# Mutating a minibinder against an FMN-dependent NADH:quinone oxidoreductase

The target is an FMN-dependent NADH:quinone oxidoreductase from Alphaproteobacteria.

Target sequence: MKLLHINASIMGDKSVTRQLSQDIVDHYINENPSAQVITYDLDKNPIPFLSSASFTDKTEQAIAEKTLNDFLESDIIVIGTPMYNFGIPAQLKAWVDRISVAGTTFKYTENGPQGLITDKKIVIASSRGSAYGPETAHLDHQEKHLQSVFGLFGLTGDAVQIIRAEGVNLAPDAAEKEIAKARTKIPALA

Starting binder: GLSAEELRRALRRLQEFLEEKGADEPFRDSFARLESMSQKERYELMNAIQKKHIIHIDPYAID

Modelled complex:
Amino acid sequence: MKLLHINASIMGDKSVTRQLSQDIVDHYINENPSAQVITYDLDKNPIPFLSSASFTDKTEQAIAEKTLNDFLESDIIVIGTPMYNFGIPAQLKAWVDRISVAGTTFKYTENGPQGLITDKKIVIASSRGSAYGPETAHLDHQEKHLQSVFGLFGLTGDAVQIIRAEGVNLAPDAAEKEIAKARTKIPALA
Amino acid sequence: GLSAEELRRALRRLQEFLEEKGADEPFRDSFARLESMSQKERYELMNAIQKKHIIHIDPYAID
Repeated sequence: MKLLHINASIMGDKSVTRQLSQDIVDHYINENPSAQVITYDLDKNPIPFLSSASFTDKTEQAIAEKTLNDFLESDIIVIGTPMYNFGIPAQLKAWVDRISVAGTTFKYTENGPQGLITDKKIVIASSRGSAYGPETAHLDHQEKHLQSVFGLFGLTGDAVQIIRAEGVNLAPDAAEKEIAKARTKIPALA
Repeated sequence: GLSAEELRRALRRLQEFLEEKGADEPFRDSFARLESMSQKERYELMNAIQKKHIIHIDPYAID
């Protein structure tokens, strides 16, 4: 079994999602101790943004190729991501752009796009400083953006699972309490 | 999906960009046959180009 572990928070050891994503990885390792883990720290080792240079720069192309292959070869992808400005962090979007490849993860057809990915699980450890209820749900573009991306690849329903810590900035101990609550949901992951 | 004219136009825009970047060589024969391709073959070409360059550009919005 191969795991891809991705962290996008800029907050280092203070990050809620870095802690939760590690807990999720540990859960899968405990179920399969022989699992191999590839870890991306997108703050320390950012992926180059797509640009016109992406068509010609050999060093960037080698990074793009490795990034895509690590995704394609992994059985489970665990993503730790905070909400930054109602969406995913810029460095996580850079990763999304490298794995969203027409002809590889999905393809265009006369009948519209068709996903090409099967037999993968996506587990998202997400956080947000505020709480987003029904009245503010329209402002939350974080999880929905990722769900749309993986849905394009053919990954829907239980193939994309979310462990969420919400309202982590509402009180001095909110982050600790939300991590503890989110951890209780990890044993039920498919 | 795109009409035949729309898909041809999207592929011509991509061709022009690839030529400007010197990145068109693998696809020159295909671009030369673009007018005679079926709609299915044109989508296959679009996917092949994007796979080669490890990208996604929505053909409905190539700009």

All structures and binding effects described here are computed, not measured.

## Mutant 1

Problem: What does Q50N+H53F+I54G do to the starting binder?

Solution: Predicted affinity decreases sharply. Originally, binder Gln50 and His53 in helix 3 touch target Ala102 and Phe55 respectively, and loop residue Ile54 meets target Ala64, Glu65 and Leu68. The mutant cannot be placed reliably. Glycine removes a hydrophobic side chain, a plausible but unisolated cause.

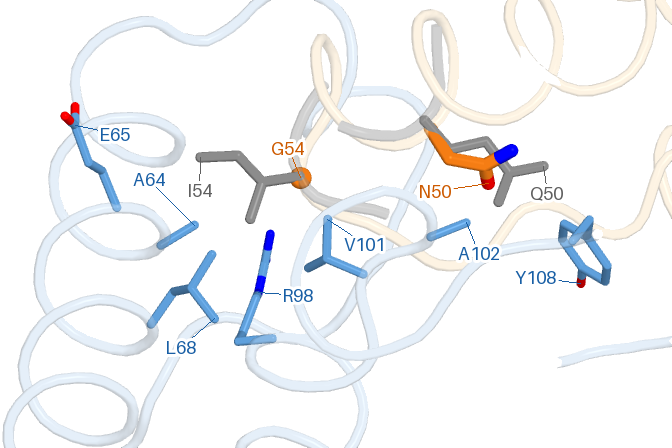
I54G and Q50N near target Ala64, Glu65, Leu68 and Ala102, with old side chains gray, new ones orange and target residues blue. The close-ups each come from a single predicted structure, whose polar contacts are dashed; only those that persist from model to model count as bonds in the text.

## Mutant 2

Problem: How does K21I+A23E+Q50D fare?

Solution: It is predicted to weaken binding greatly, leaving no dependable binding mode. Binder Lys21 and Ala23 only graze the target, whereas Gln50 rests against target Ala102. Charge may be unwelcome there, but any of the mutations could be responsible.

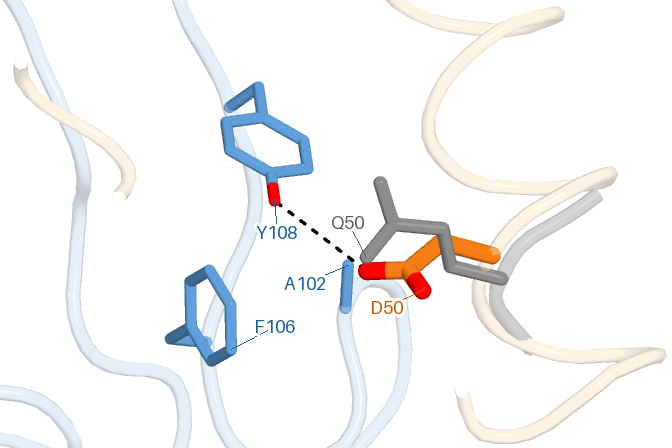
Q50D beside target Ala102, Phe106 and Tyr108.

## Mutant 3

Problem: What follows from G1A+A23R+D58E?

Solution: Predicted affinity is essentially unchanged, so the start remains the running best. All are peripheral loop positions. Binder Arg23 gains a hydrogen bond to the backbone of target Phe55 but approaches the positive target Lys58, and these effects may cancel.

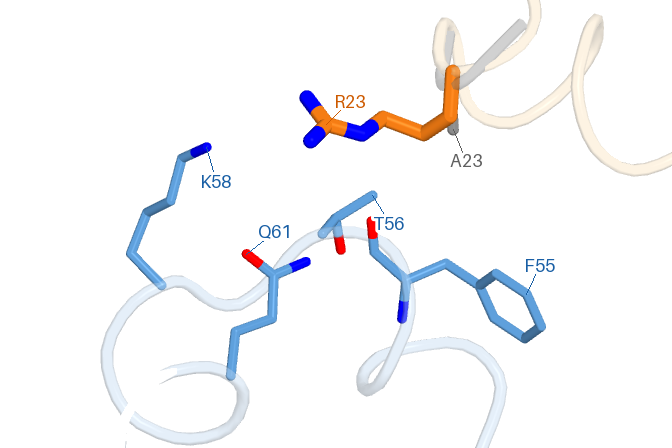
A23R beside target Phe55, Thr56 and Lys58.

## Mutant 4

Problem: What is the effect of F17W+N47W+P59V?

Solution: It is expected to reduce affinity severely. Binder Phe17 in helix 1 normally meets target Ser52 and Phe55. Binder Pro59 touches target Tyr108, whose backbone hydrogen-bonds with binder Asn47. The mutant's placement is uncertain, perhaps because bulky tryptophans crowd these sites.

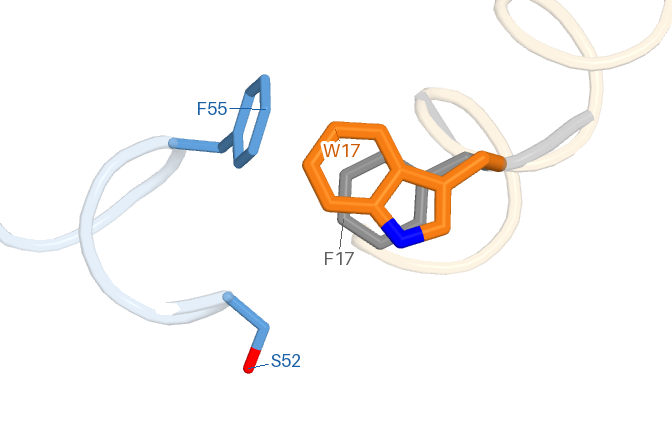
F17W near target Ser52 and Phe55, with the mutant laid onto the earlier design's pose.

## Mutant 5

Problem: How does I54T alone compare with the running best?

Solution: It is predicted to impair binding, and no convincing complex emerges. Threonine branches like isoleucine but is smaller and polar, so it probably covers target Ala64, Leu68 and the hydrocarbon part of Glu65 less well.

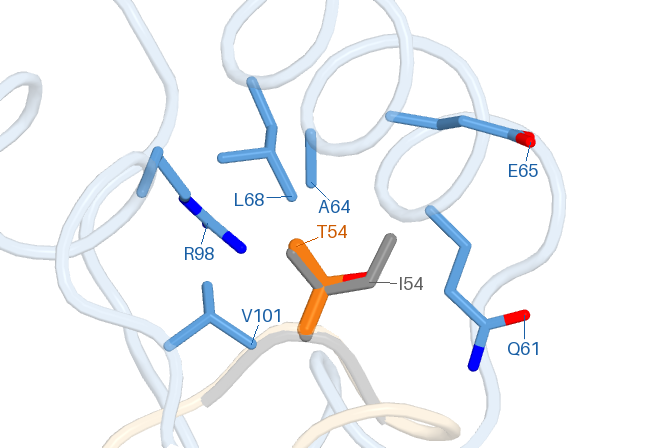
I54T near target Ala64, Glu65 and Leu68.

## Mutant 6

Problem: What does Y43N do?

Solution: Predicted affinity decreases steeply, and the binder's position becomes doubtful. Its Tyr43, in helix 3, lies across target Tyr108, Thr109 and Glu110. A short amide presumably cannot replace that broad ring.

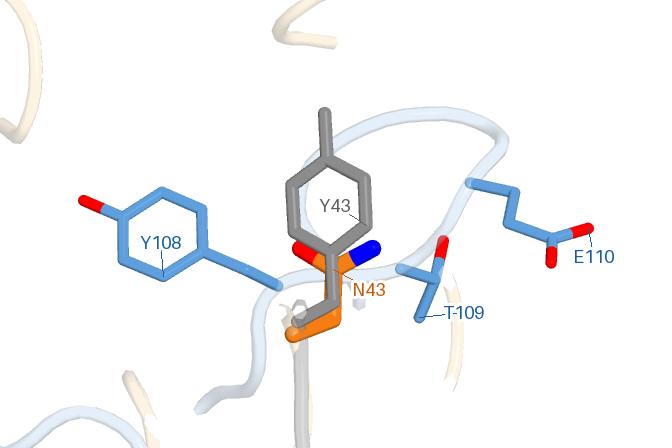
Y43N beside target Tyr108, Thr109 and Glu110.

## Mutant 7

Problem: And Y43F?

Solution: Predicted affinity holds about steady, and the running best stays. Binder Phe43 keeps the tyrosine's contacts, although binder Gln39 loses touch with target Glu110. The hydroxyl appears dispensable.

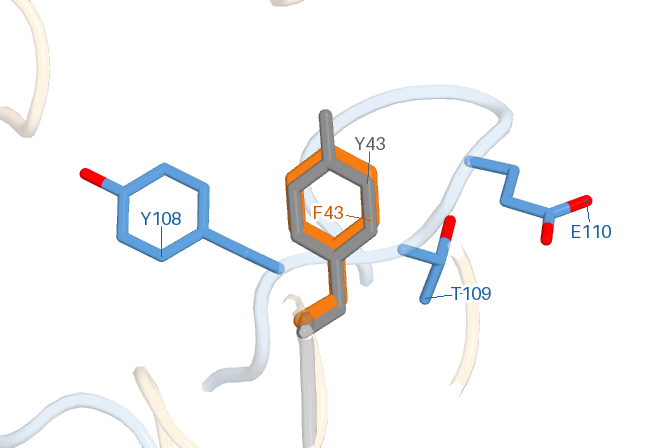
Y43F beside target Tyr108, Thr109 and Glu110.

## Mutant 8

Problem: How does P59F affect the binder?

Solution: It is predicted to weaken binding, with no trustworthy arrangement on the target. Binder Pro59 sits against target Tyr108 and restricts its own loop's backbone. Phenylalanine is larger and lacks that restraint, and either difference could matter.

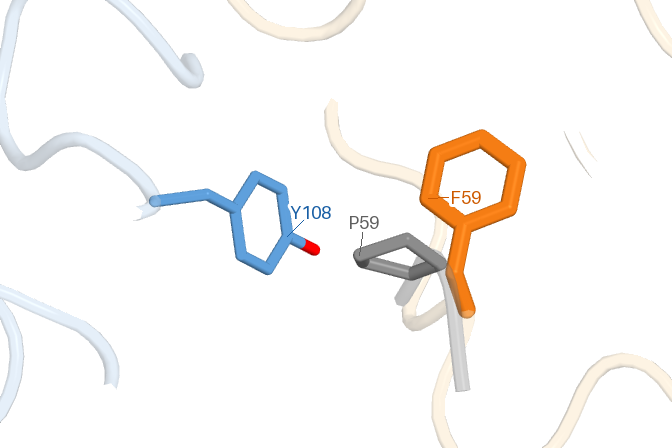
P59F beside target Tyr108.

## Mutant 9

Problem: What happens with L18E+Y43F+Q50I?

Solution: The combination is predicted to impair binding severely, and the complex is poorly defined. Since Y43F alone is tolerated, suspicion falls on the others. L18E puts charge where binder Leu18 meets the ring of target Phe55, and Q50I changes the side chain facing target Ala102.

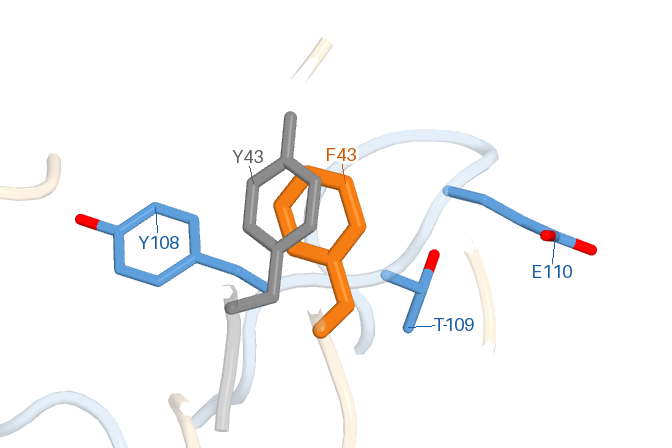
Y43F, within the triple mutant, near target Tyr108, Thr109 and Glu110.

## Mutant 10

Problem: What is the result of I54A?

Solution: It is expected to reduce affinity, and the binder finds no well-supported position. Alanine is nonpolar, but its methyl group probably cannot span target Ala64, Glu65 and Leu68. Together with I54T, this suggests that size matters here.

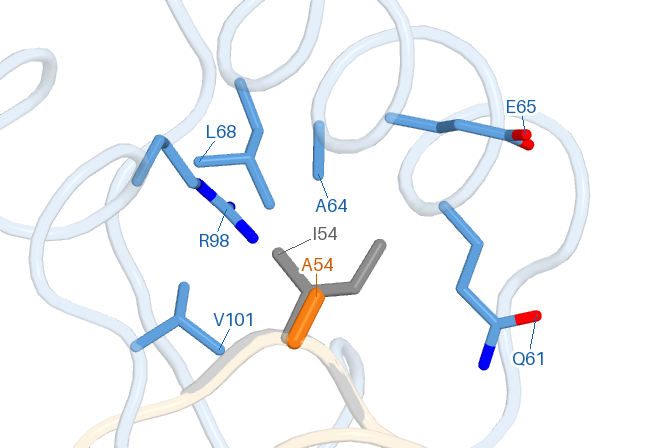
I54A near target Ala64, Glu65 and Leu68.

## Mutant 11

Problem: How does Y43M fare?

Solution: Predicted affinity decreases greatly, with no reliable model of the complex. Methionine is hydrophobic but flexible and has no flat face. With phenylalanine tolerated and asparagine not, the target stretch from Tyr108 to Glu110 seems to favor an aromatic ring.

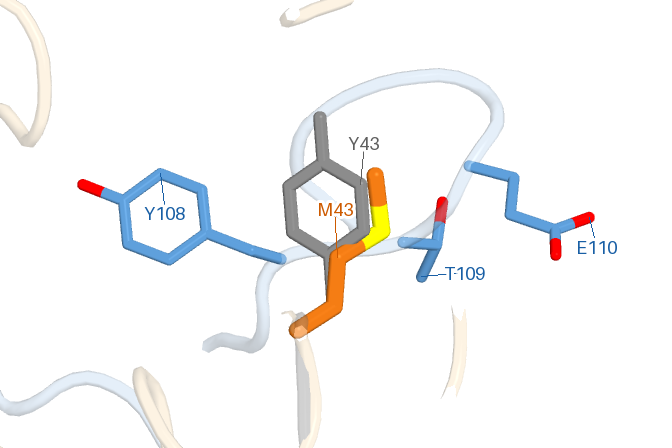
Y43M beside target Tyr108, Thr109 and Glu110.

## Mutant 12

Problem: What does H53F do by itself?

Solution: It is predicted to improve binding and becomes the running best. Binder Phe53 touches target Phe55 as histidine did, and the less polar ring probably makes a better partner. Mutant 1 contains the same mutation, showing how a combination can conceal a gain.

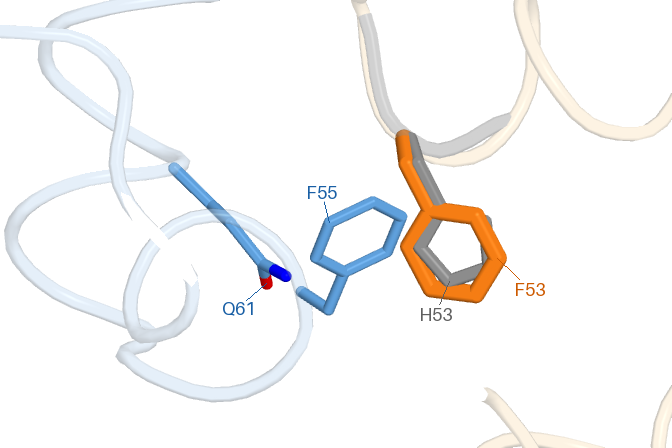
H53F beside target Phe55 and Gln61.

## Mutant 13

Problem: What happens when H56N is added?

Solution: Predicted affinity increases, and H56N is carried forward with H53F. In the binder's loop, Asn56 preserves the backbone hydrogen bond with target Ser100, the hydrogen bond to target Tyr108 and the packing against target Ser100 and Phe106. It gives up packing against Tyr108, so the contacts do not explain the gain. The smaller amide may simply fit more easily.

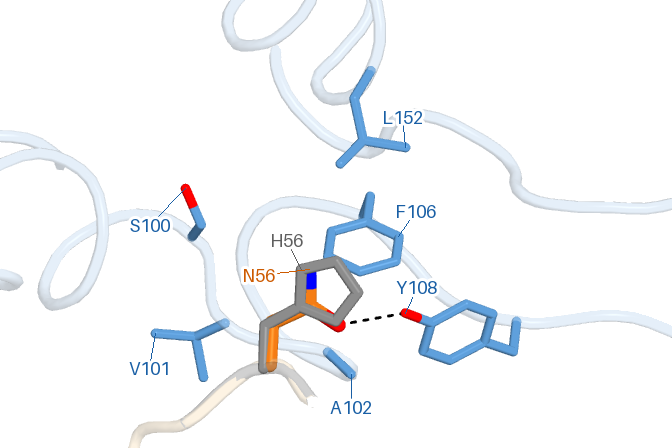
H56N among target Ser100, Phe106 and Tyr108.

## Mutant 14

Problem: How does G1K+I54L+N56H compare with the running best?

Solution: It is predicted to weaken binding. Binder Lys1 only brushes the target. Binder Leu54 keeps target Ala64 and Glu65 but loses Leu68 and Val101, which isoleucine reaches in the running best. N56H undoes the previous gain, so leucine's share of the loss is unclear.

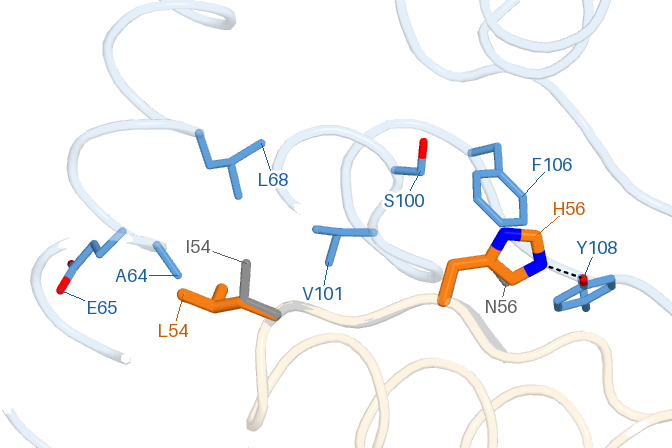
N56H and I54L near target Ser100, Phe106, Tyr108, Ala64, Glu65 and Leu68.

## Mutant 15

Problem: What is the effect of A23V+I57L+Y60A?

Solution: It is expected to enhance affinity, and all three mutations join the running best. In the binder's loops, Val23 and Leu57 only skim the target near its Phe55, and position 60 makes no lasting contact before or after. Binder Asn56 now packs against target Tyr108, which hints at a subtle loop adjustment, but no single mutation can be credited.

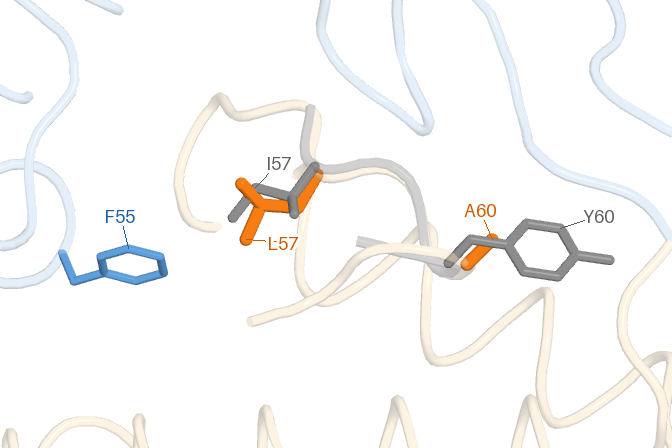
I57L and Y60A, shown with target Phe55.

## Mutant 16

Problem: What does I55V change?

Solution: Predicted affinity stays about level, and the mutation is not kept. Binder Val55 still touches target Phe55 and retains the backbone hydrogen bond with target Ala102, while binder Lys21 gains contact with target Thr56. Either branched side chain seems adequate.

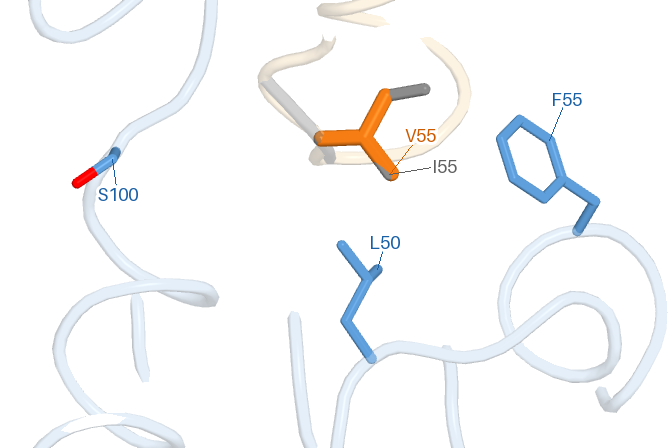
I55V near target Leu50, Phe55 and Ser100.

## Mutant 17

Problem: How does I54R fare?

Solution: It is predicted to impair binding. Binder Arg54 keeps target Ala64, Glu65 and Val101, reaches Leu68 and forms a salt bridge with Glu65, while binder Asn47 loses contact with target Gly103. The cost of confining a flexible, charged side chain may outweigh the added contacts.

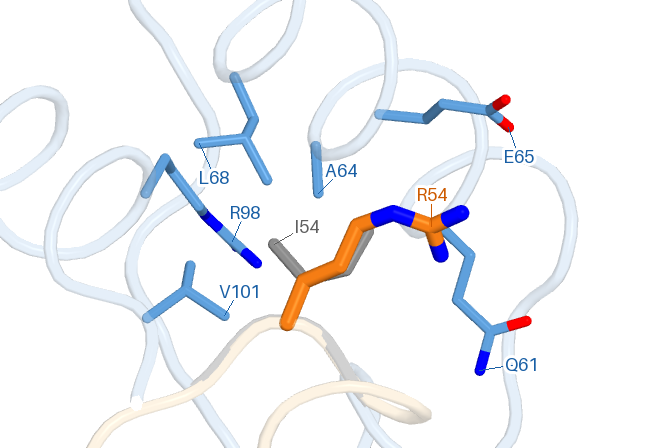
I54R among target Ala64, Glu65, Leu68 and Val101.

## Mutant 18

Problem: What does Q50N+I54R+I55V do?

Solution: Predicted affinity decreases sharply. Binder Asn50 still touches target Ala102 and Arg54 again pairs with target Glu65, but Val55 no longer reaches target Phe55. Binder Lys51 and Asn56 lose packing against target Gly103 and Ser100 respectively. New contacts from binder Lys21 and Val23 to target Thr56 apparently do not compensate. The loss exceeds that of I54R alone, implicating Q50N or the combination.

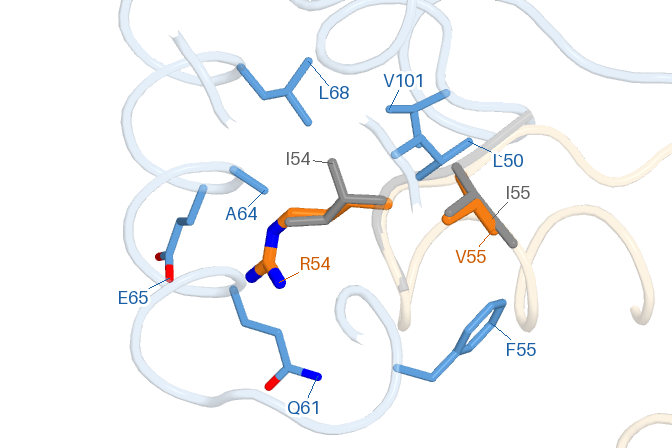
I54R and I55V near target Phe55, Ala64, Glu65 and Leu68.

## What this target wants from a binder

The best design overall is mutant 15, carrying A23V+H53F+H56N+I57L+Y60A. It is predicted to bind far more strongly than the start, with a confidently modelled interface.

Final binder: GLSAEELRRALRRLQEFLEEKGVDEPFRDSFARLESMSQKERYELMNAIQKKFIINLDPAAID

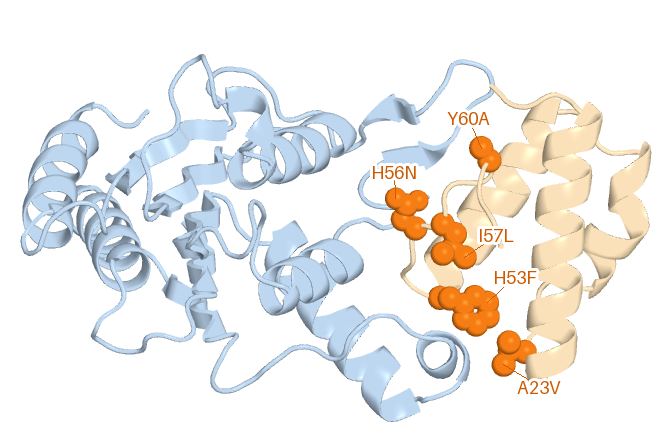
The final complex, with the target pale blue, the binder pale orange and side chains that differ from the start as orange spheres.

The predictions favor a nonpolar cluster around target Phe55, made of binder Phe17, Leu18, Phe53 and isoleucine or valine at 55. Beside it, binder position 54 prefers isoleucine against target Ala64, Glu65 and Val101.

Along target Ser100 to Glu110, they favor an aromatic ring at binder position 43, asparagine over histidine at 56 and proline over phenylalanine at 59. Backbone hydrogen bonds run from binder Lys51 and Ile55 to target Ala102, and from binder Asn56 to target Ser100. Binder Asn47 and Gln50 seem worth keeping, though they are changed only in combinations.

The predictions argue against removing the ring at binder position 43 and against small, polar or charged residues at 54, even one that offers a salt bridge.